Biochemist: The target is the TrpR-like protein YerC/YecD from Bacillota, possibly one domain of it, and the binder is an antibody Fv. Target sequence: MEEYHSILESKEMDFLCDMILTLKDREDCYRFFEDIFTITEIKSAEQRLHVAKMLYEKKTYQEIAHETGASTATISRVNRCLNYGSDGYRRVLERSKK
Starting design, heavy and light variable domains: VH: QVQLQESGPGLVKPSETLSLTCTVSGGSISRSYIGWGWIRQPPGKGLEWIGSIFRNGNTNYNPSLKSRVTISVDTSKNQFSLKMNSMTAADTAVYYCARMPVPLNLDFLQYFPEYKIYWGQGTLVTVSS VL: QSALTQPPSVSGAPGQRVAISCTGSSALISDDNGVHWYQQLPRTAPKLLIYGKNNRPSGVPDRFSGSQSGTSASLVITGLQPEDEADYFCQSLDIILDAEVFGTGTKVTVL

The predicted pose of the binder on its target:
């Protein structure tokens, strides 16, 4: 059996993950994200997630850039995460379809 | 301490298929964000990326070579392989296997130095009658 | 097709500064898409010198540095030494083709 081991592993990242896992609903997410992220950080994270969703739906780079405002470099990086990464985008996108 | 070693024939006849294997030691081949690639260099010339394979079996090939290249992985042996069809004299080169990271951004390797490219020793493949 | 263009050769005397250019399309070189540099000594595999524009791995002398602006990148060697005589290649990802591209290569000669 192959275990998942993150390149991010540390006691500090374990703590962050544990705190995120306490969030129970959308209100909790907004409250926590407002306190822990800058506006730039959260807008960037939202943009990457929107790009990932559109790539998952097989949209073209041109369509994605137009809709999200993301650069081609950003779209390429998200695409490589979807195809070669740790399945983080795929897992949440698939779970959200229900 | 990841180490890569190429193996395979040093001589291939024109029109035949090259088959090379890379054995990986000091690390698992089944790791996210790591590509396992083949790069070649004709004598006295530059480097050309051939293609890469990832732990999930996804492949990414140089568009100019894609029609005649297959890269595969055998996780039980911690190996990956190259097959290249229809070899010609122009394909004579040193062939390297390589561990090729997929960095998330420009700072990635600064924080995760294990993601730098590791090269095999290279093996000369000559295409000759 | 995607290309990273370098001068075929540069030369300098010991102690001098040489610079190697690397140019390509915006799919290959941009503020968000950095260039890596490799040194290749005769009959050896390439060795990483600079990654992500200007980052130097542990063990690489600080006389090697990189810079990048627009669609152009540069490797600079200061205090040139005889052991620096080698071939040097830039490398990046073509973000349109999703393809790894190596530069045409530059031979550095120490006079």
């Amino acid at each position: 059996m192959e275990e998942y081991h993150s390149i991010l592993e540390s006691k500090e990242m374990d703590f962050l993950c544990d705190m995120i896992l306490t969030l129970k609903d959308r209100e909790d997410c907004y409250r926590f994200f407002e306190d822990i992220f800058t506006i730039t950080e959260i807008k960037s994270a939202e943009q990457r997630l929107h790009v990932a969703k559109m790539l998952y739906e097989k949209k073209t780079y041109q369509e994605i850039a137009h809709e999200t405002g993301a650069s081609t470099a950003t779209i390429s990086r998200v695409n490589r995460c979807l195809n070669y990464g740790s399945d983080g985008y795929r897992r949440v996108l698939e779970r959200s379809k229900k | 301490q990841v180490q890569l070693q190429e193996s395979g024939p040093g001589l291939v006849k024109p029109s035949e298929t090259l088959s090379l294997t890379c054995t990986v030691s000091g690390g698992s081949i089944s790791r996210s964000y790591i590509g396992w690639g083949w790069i070649r260099q004709p004598p006295g010339k530059g480097l050309e990326w051939i293609g890469s394979i990832f732990r999930n079996g996804n492949t990414n090939y140089n568009p100019s070579l894609k029609s005649r290249v297959t890269i595969s992985v055998d996780t039980s042996k911690n190996q990956f392989s190259l097959k290249m069809n229809s070899m010609t004299a122009a394909d004579t080169a040193v062939y390297y296997c390589a561990r090729m990271p997929v960095p998330l951004n420009l700072d990635f390797l600064q924080y995760f130095p294990e993601y730098k490219i590791y090269w095999g020793q290279g093996t000369l493949v000559t295409v000759s009658s | 097709q995607s290309a990273l263009t370098q001068p075929p050769s540069v030369s300098g005397a010991p102690g001098q500064r040489v610079a190697i250019s690397c140019t390509g399309s915006s799919a290959l070189i941009s503020d968000d898409n950095g260039v890596h540099w490799y040194q290749q000594l005769p009959r050896t595999a390439p060795k990483l010198l600079i990654y992500g524009k200007n980052n130097r791995p542990s063990g690489v002398p600080d006389r090697f540095s990189g810079s990048q602006s627009g669609t152009s990148a540069s490797l600079v060697i200061t205090g040139l030494q005889p052991e620096d005589e080698a071939d040097y290649f830039c490398q990046s990802l073509d973000i349109i083709l999703d393809a790894e591209v190596f530069g045409t290569g530059t031979k550095v000669t120490v006079l």
Residues are numbered sequentially along each chain shown. I use H: and L: for the binder's chains, and a residue with no prefix belongs to the target. How does the starting design sit?

Structural biologist: Both the structures and the shifts in binding come from computation, with a model scoring predicted interfaces; nothing here is measured. In the model, the heavy chain covers the helix end and loop around Tyr84. H:Tyr33 lies against Cys81 and Gly85, H:Phe54 rests on Tyr84, H:Arg55 pairs with Asp87, and the side chains of H:Asn56 and H:Asn58 hydrogen-bond to the backbone of Asn83. The long H3 loop reaches Arg77, Arg80 and, through aromatic residues, Ile7 and Leu8. The light chain sets L:Asp98 and L:Glu100 against Arg80, and L:Ile95 against Thr72, Ala73 and Ser76.

Biochemist: Start in light-chain CDR3. Where does the L:Asp98Glu variant land relative to the running best, which is still the starting design?

Structural biologist: Below it, by prediction, so Asp stays. L:Asp98 makes a salt bridge with Arg80 and a hydrogen bond to Tyr84; L:Glu98 keeps only the hydrogen bond. L:Asp32 also loses its backbone hydrogen bond to Arg77, and L:Ile95 its contact with Ser76. The charge is unchanged, so the extra length is the likely problem.

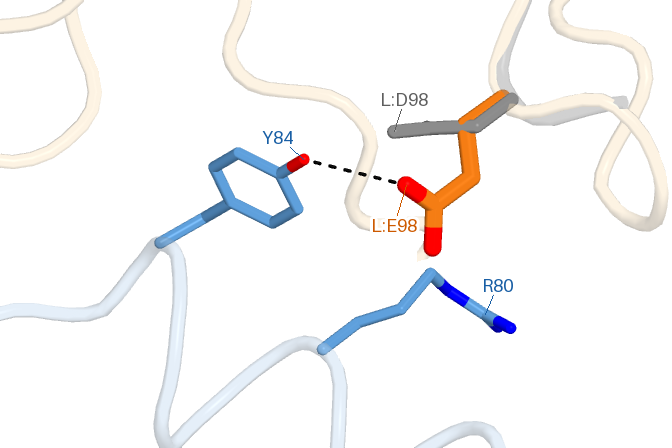
Close-up of L:Asp98Glu, with the old side chain gray, the new one orange and the target's Arg80 and Tyr84 blue. Here and below, any dashes link polar atoms that lie close in one sampled model; the text follows the consensus of the predictions, so the two can differ.

Biochemist: Now a pair, one change in CDR-H1 and one in H3. Give a verdict on H:Ser32Pro/H:Leu106Gly: tighter, looser, or same predicted binding?

Structural biologist: Looser, the model says, and neither change is kept. H:Ser32 touches Ser86, while H:Leu106 has no lasting contact with the target. The model can't place either new residue reliably, so the contacts don't explain the drop, and the pair alone can't say which change is responsible.

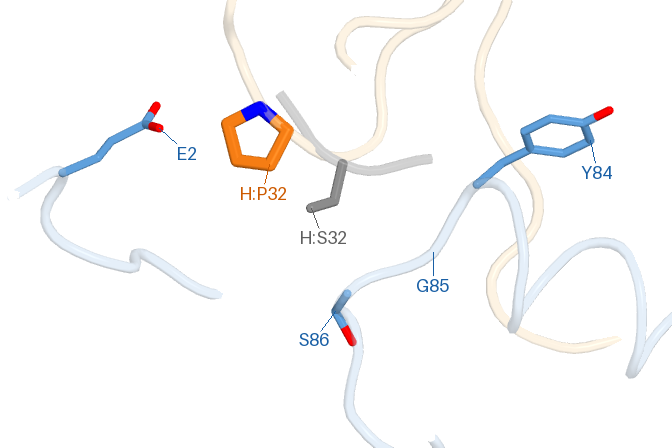
Close-up of H:Ser32Pro, with the target's Glu2, Tyr84, Gly85 and Ser86.

Biochemist: Then take the H3 change by itself. Which direction does the predicted affinity for the target move with H:Leu106Gly?

Structural biologist: Nowhere; it is expected to stay about where it was, and the running best is left unchanged. H:Gly106 only grazes Arg77, and H:Asn60 picks up a hydrogen bond to Tyr84. Since H:Leu106 had no steady contact to lose, a neutral result is reasonable. It also suggests that the pair's drop came from H:Pro32, or from the two changes acting together.

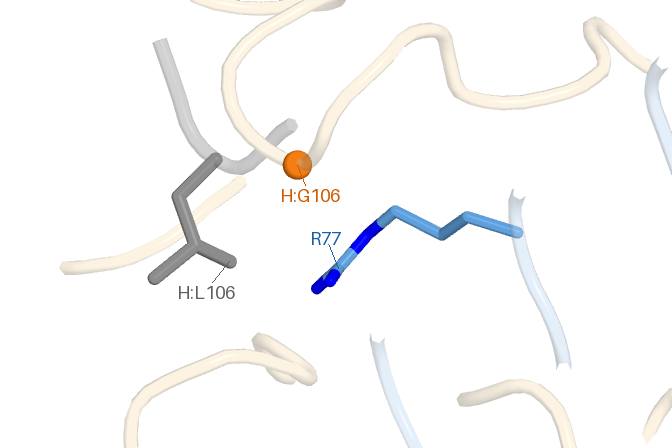
Close-up of H:Leu106Gly, with the target's Arg77 and the old binder laid onto the new pose.

Biochemist: Staying in H3, how would you characterise the impact of H:Phe108Leu on the bound state?

Structural biologist: Essentially unaltered, according to the model, and Phe stays. H:Phe108 lies against Ile7, and H:Leu108 loses that contact. The loss carries no clear predicted cost, perhaps because other H3 aromatics still cover the same part of the target.

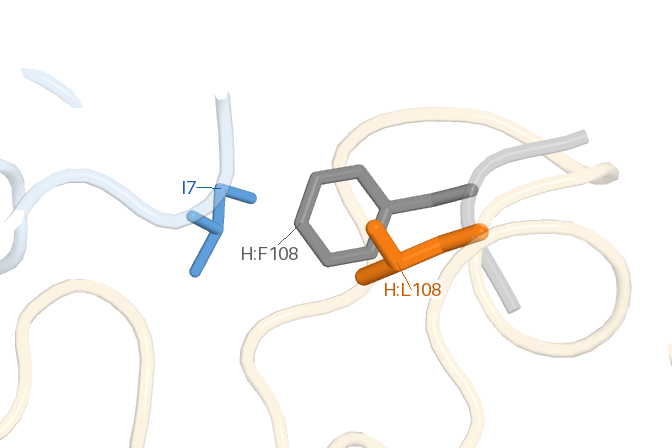
Close-up of H:Phe108Leu, with the target's Ile7.

Biochemist: Back to light-chain CDR3. Will L:Ile95His let the binder engage the target more strongly?

Structural biologist: No, less strongly, by prediction, so Ile is retained. L:Ile95 nestles against Thr72, Ala73 and Ser76, and the model finds no dependable placement for L:His95. A polar ring is probably a poorer match than a compact greasy side chain for a surface of small residues.

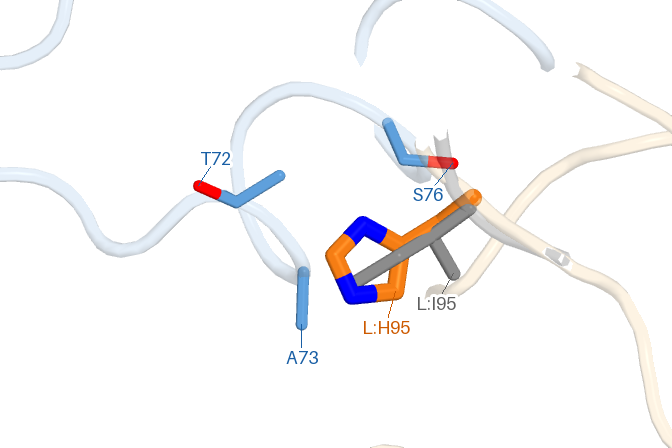
Close-up of L:Ile95His, with the target's Thr72, Ala73 and Ser76 and the variant laid onto the earlier design's pose.

Biochemist: Next, one change in each chain's CDR2. Where does the H:Phe54Trp/L:Asn55Lys variant land relative to the running best?

Structural biologist: Above it, in the model's ranking, so both changes carry forward. H:Trp54 stays against Tyr84, as H:Phe54 did, and L:Lys55 has no steady contact, like the Asn before it. H:Val102 even loses its contact with Arg80. A larger aromatic surface on Tyr84 may help, but the two changes were never separated.

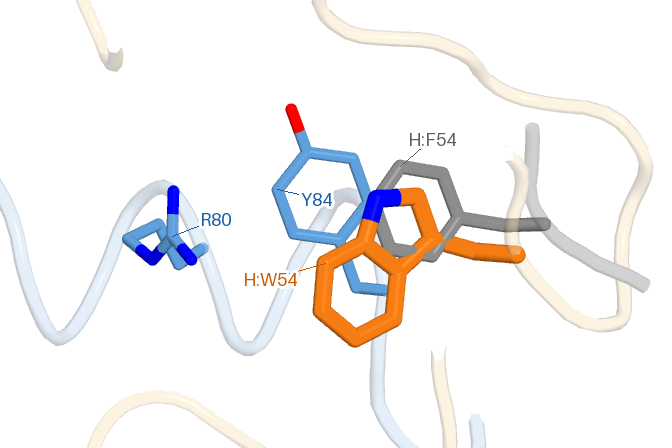
Close-up of H:Phe54Trp, with the target's Arg80 and Tyr84.

Biochemist: Another cross-chain pair, at the end of CDR-H2 and in light-chain CDR3. Your verdict on H:Asn60Asp/L:Ile95Ser: tighter, looser, or same predicted binding?

Structural biologist: Much looser, as modelled, and both are dropped. H:Asn60 rests on Tyr84 and L:Ile95 on Thr72, Ala73 and Ser76; neither replacement gets a trustworthy position. Serine gives up most of isoleucine's greasy surface, which fits the weaker result with His there, but the blame can't be divided between the two changes.

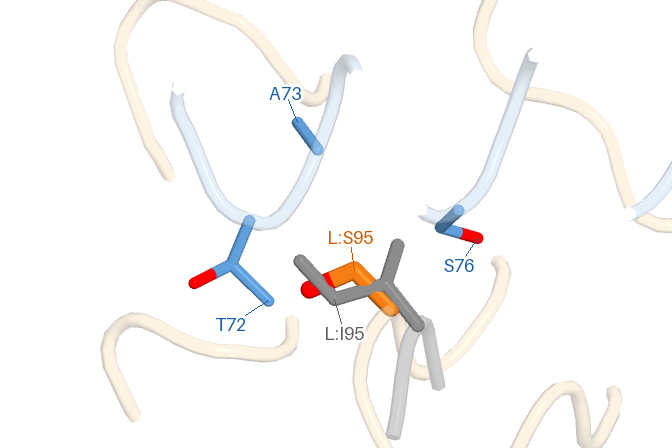
Close-up of L:Ile95Ser, with the target's Thr72, Ala73 and Ser76 and the variant laid onto the earlier design's pose.

Biochemist: Near the start of H3, which direction does the predicted affinity move with H:Pro103Asp?

Structural biologist: Upward, the model predicts, and Asp becomes part of the running best. H:Pro103 merely brushes Arg80, whereas H:Asp103 forms a salt bridge with Arg77. Its neighbour H:Val102 now contacts Arg80 and Tyr84, with a backbone hydrogen bond to Arg80. A negative charge suits this arginine-rich stretch, which probably accounts for the gain.

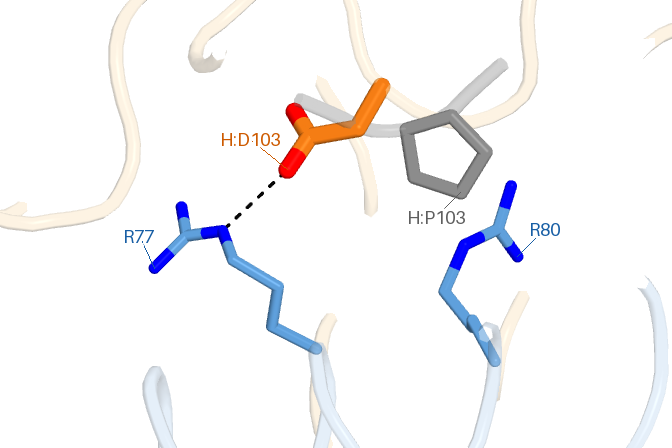
Close-up of H:Pro103Asp, with the target's Arg77 and Arg80.

Biochemist: In CDR-H2, how would you characterise the impact of H:Arg55His on the bound state?

Structural biologist: Stabilised, by the model's estimate, so His is carried forward. By this stage H:Arg55 only skims Gly85 and Asp87, its original salt bridge no longer steady. H:His55 lies against Tyr84, and its side chain hydrogen-bonds to the backbone of Gly85. H:Ser32 also gains contact with Gly85, though H:Phe108 leaves Ile7. The likely benefit is a ring that is both flat and polar.

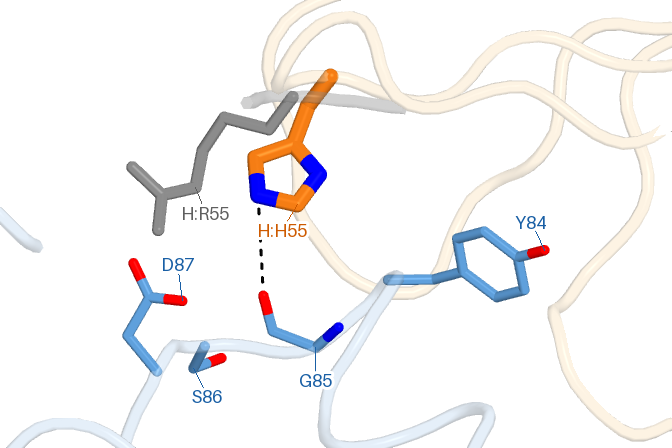
Close-up of H:Arg55His, with the target's Tyr84, Gly85, Ser86 and Asp87.

Biochemist: Will H:Asn60Phe, at the end of CDR-H2, let the binder engage the target more strongly?

Structural biologist: No, far less strongly, on the model's reckoning, and Asn stays. H:Asn60 lightly touches Arg80 and Tyr84, and the model has no firm position for H:Phe60. The simplest inference is that the site lacks room for a bulky ring.

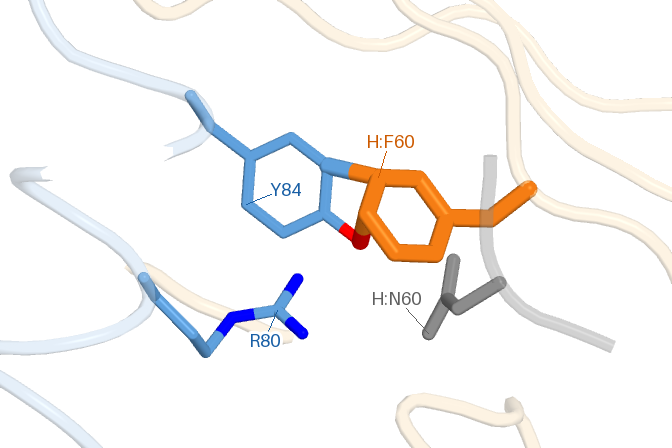
Close-up of H:Asn60Phe, with the target's Arg80 and Tyr84.

Biochemist: Now CDR-H2 and H3 together. Where does the H:His55Phe/H:Phe112Trp variant land relative to the running best?

Structural biologist: Below it, by prediction; His55 and Phe112 both remain. H:Phe55 has no steady contact, so the touch on Tyr84 and the hydrogen bond to Gly85 are gone, and H:Ser32 loses Gly85 too. H:Trp112 keeps Ile7 but gives up Leu8. Phenylalanine cannot replace histidine's side-chain hydrogen bond, a plausible part of the loss, though the tryptophan may contribute.

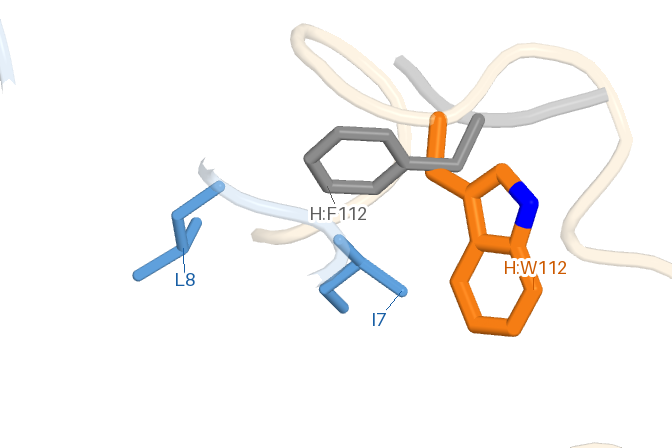
Close-up of H:Phe112Trp, with the target's Ile7 and Leu8.

Biochemist: A verdict, please, on H:Asn58Gln/L:Leu93Lys, in CDR-H2 and light-chain CDR3: tighter, looser, or same predicted binding?

Structural biologist: Far looser, the model indicates, so neither is adopted. Both new residues hold their ground locally: H:Gln58 still hydrogen-bonds to the Asn83 backbone and touches Tyr84, and L:Lys93 still lies on Arg80. The damage shows nearby, where L:Glu100 loses its salt bridge with Arg80 and H:Val102 its backbone hydrogen bond to the same residue. H:Phe108 regains Ile7. Lysine's positive charge beside Arg80 is a likely culprit, but glutamine's share is unknown.

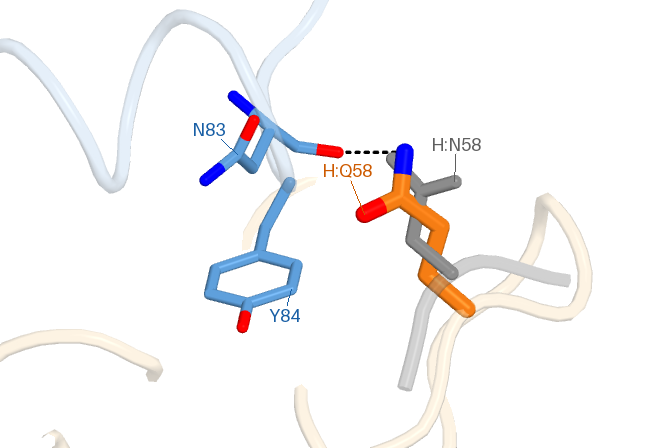
Close-up of H:Asn58Gln, with the target's Asn83 and Tyr84.

Biochemist: Proline at H:32 returns, this time with a change in H3. Which direction does the predicted affinity move with H:Ser32Pro/H:Val102Ile?

Structural biologist: Upward, as computed, and both changes join the running best. H:Pro32 still touches Gly85 and Ser86 but lacks serine's hydrogen bond to Ser86; H:Tyr33 now makes one there, while losing Cys81. H:Ile102 keeps all of valine's contacts with Arg80 and Tyr84. A little more greasy surface may help, but the contacts don't settle which change matters. Proline's earlier poor showing came with H:Gly106 and in a different background, so its effect seems to depend on context.

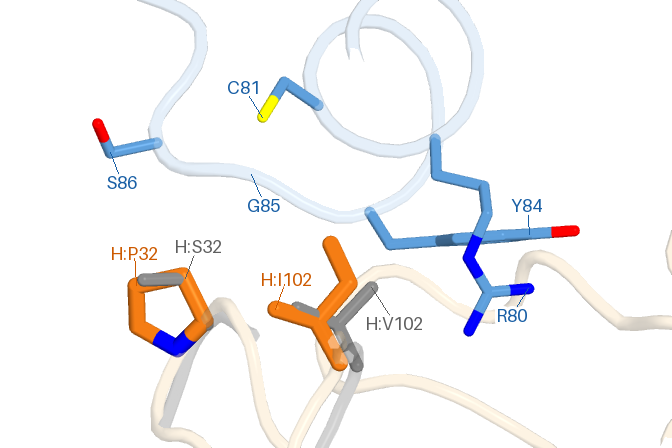
Close-up of H:Ser32Pro/H:Val102Ile, with the target's Arg80, Cys81, Tyr84, Gly85 and Ser86.

Biochemist: With those in place, how would you characterise the impact of H:Tyr33Gly/H:Phe112Leu, in CDR-H1 and H3, on the bound state?

Structural biologist: Destabilised, in the model's view, and both are rejected. H:Tyr33 touches Gly85 and Ser86 and hydrogen-bonds to Ser86; H:Gly33 keeps only the backbone-to-backbone hydrogen bond with Tyr84. H:Pro32 loses Gly85, and H:Leu112 holds Ile7 but not Leu8. Removing the tyrosine side chain probably hurts, though the leucine could share the blame.

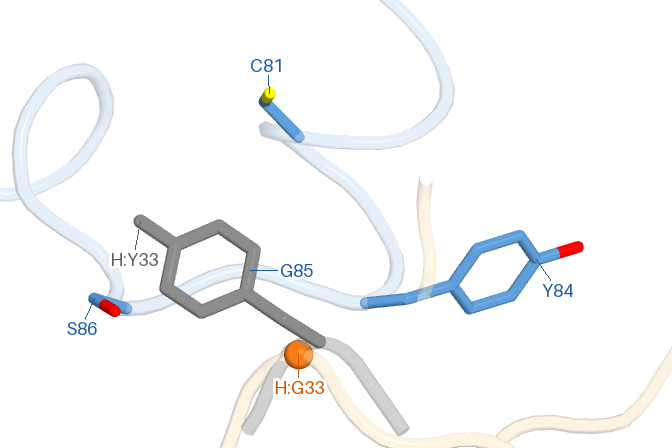
Close-up of H:Tyr33Gly, with the target's Cys81, Tyr84, Gly85 and Ser86.

Biochemist: And will H:Tyr33Thr/H:Trp54Gly, in CDR-H1 and CDR-H2, let the binder engage the target more strongly?

Structural biologist: No, far less strongly, the model expects, and the running best stands. H:Thr33 keeps the backbone pairing with Tyr84 and a touch on Gly85 but loses Ser86. H:Gly54 barely reaches Tyr84. H:His55 loses both its contacts, and H:Pro32 loses Gly85. Stripping two aromatic side chains from one patch is the likely cause, with no way to apportion it.

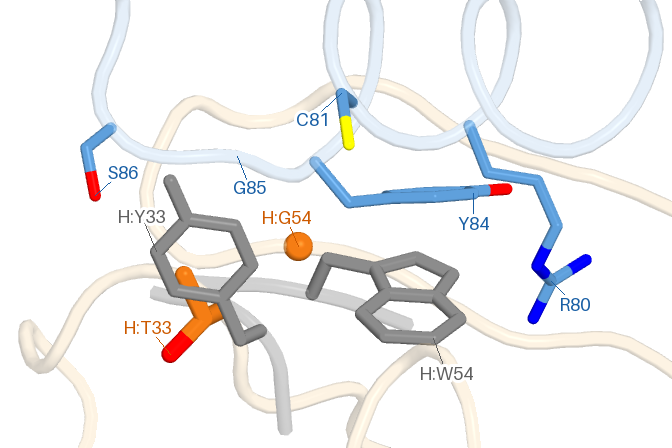
Close-up of H:Tyr33Thr/H:Trp54Gly, with the target's Arg80, Cys81, Tyr84, Gly85 and Ser86.

Biochemist: So which design finishes best, and what does it carry?

Structural biologist: The one holding H:Ser32Pro/H:Phe54Trp/H:Arg55His/H:Val102Ile/H:Pro103Asp/L:Asn55Lys. It is predicted to bind far better than the starting design, though whether it truly binds is unknown.
Final design: VH: QVQLQESGPGLVKPSETLSLTCTVSGGSISRPYIGWGWIRQPPGKGLEWIGSIWHNGNTNYNPSLKSRVTISVDTSKNQFSLKMNSMTAADTAVYYCARMPIDLNLDFLQYFPEYKIYWGQGTLVTVSS VL: QSALTQPPSVSGAPGQRVAISCTGSSALISDDNGVHWYQQLPRTAPKLLIYGKNKRPSGVPDRFSGSQSGTSASLVITGLQPEDEADYFCQSLDIILDAEVFGTGTKVTVL

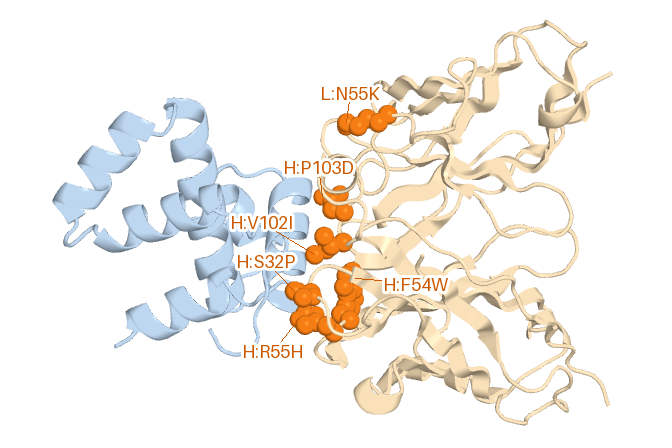
The whole final complex, with the target pale blue, the binder pale orange and the side chains that differ from the start shown as orange spheres.

Biochemist: What, then, does this target want from a binder?

Structural biologist: The predictions favor acids facing the arginines: Asp at H:103 for Arg77, and Asp at L:98, where the longer Glu does worse, for Arg80. L:Glu100 also pairs with Arg80, and adding a positive charge nearby, as with L:Lys93, looks risky, though that change was tested only alongside another.

Around Tyr84, Gly85 and Ser86 they favor rings, some with polar groups. His at H:55 beats Arg. Tyr at H:33 and Trp at H:54 look valuable, but the evidence for both comes from paired changes. H:Asn58 is best left alone on similar, shared evidence. At H:60 the modest Asn is preferred: Phe fails badly by itself, and Asp fails in a pair.

Against Thr72, Ala73 and Ser76, L:95 wants a greasy side chain like Ile; His is worse alone, and Ser is worse in company. Near Ile7 and Leu8, Phe at H:112 is the safer choice, since Trp and Leu both appear in weaker pairs, while H:108 tolerates Leu and H:106 tolerates Gly, at least in the starting background. Pro at H:32 and Ile at H:102 are favored together, with their separate worth unresolved. Above all, the predictions advise against emptying the aromatic patch over Tyr84 or crowding H:60.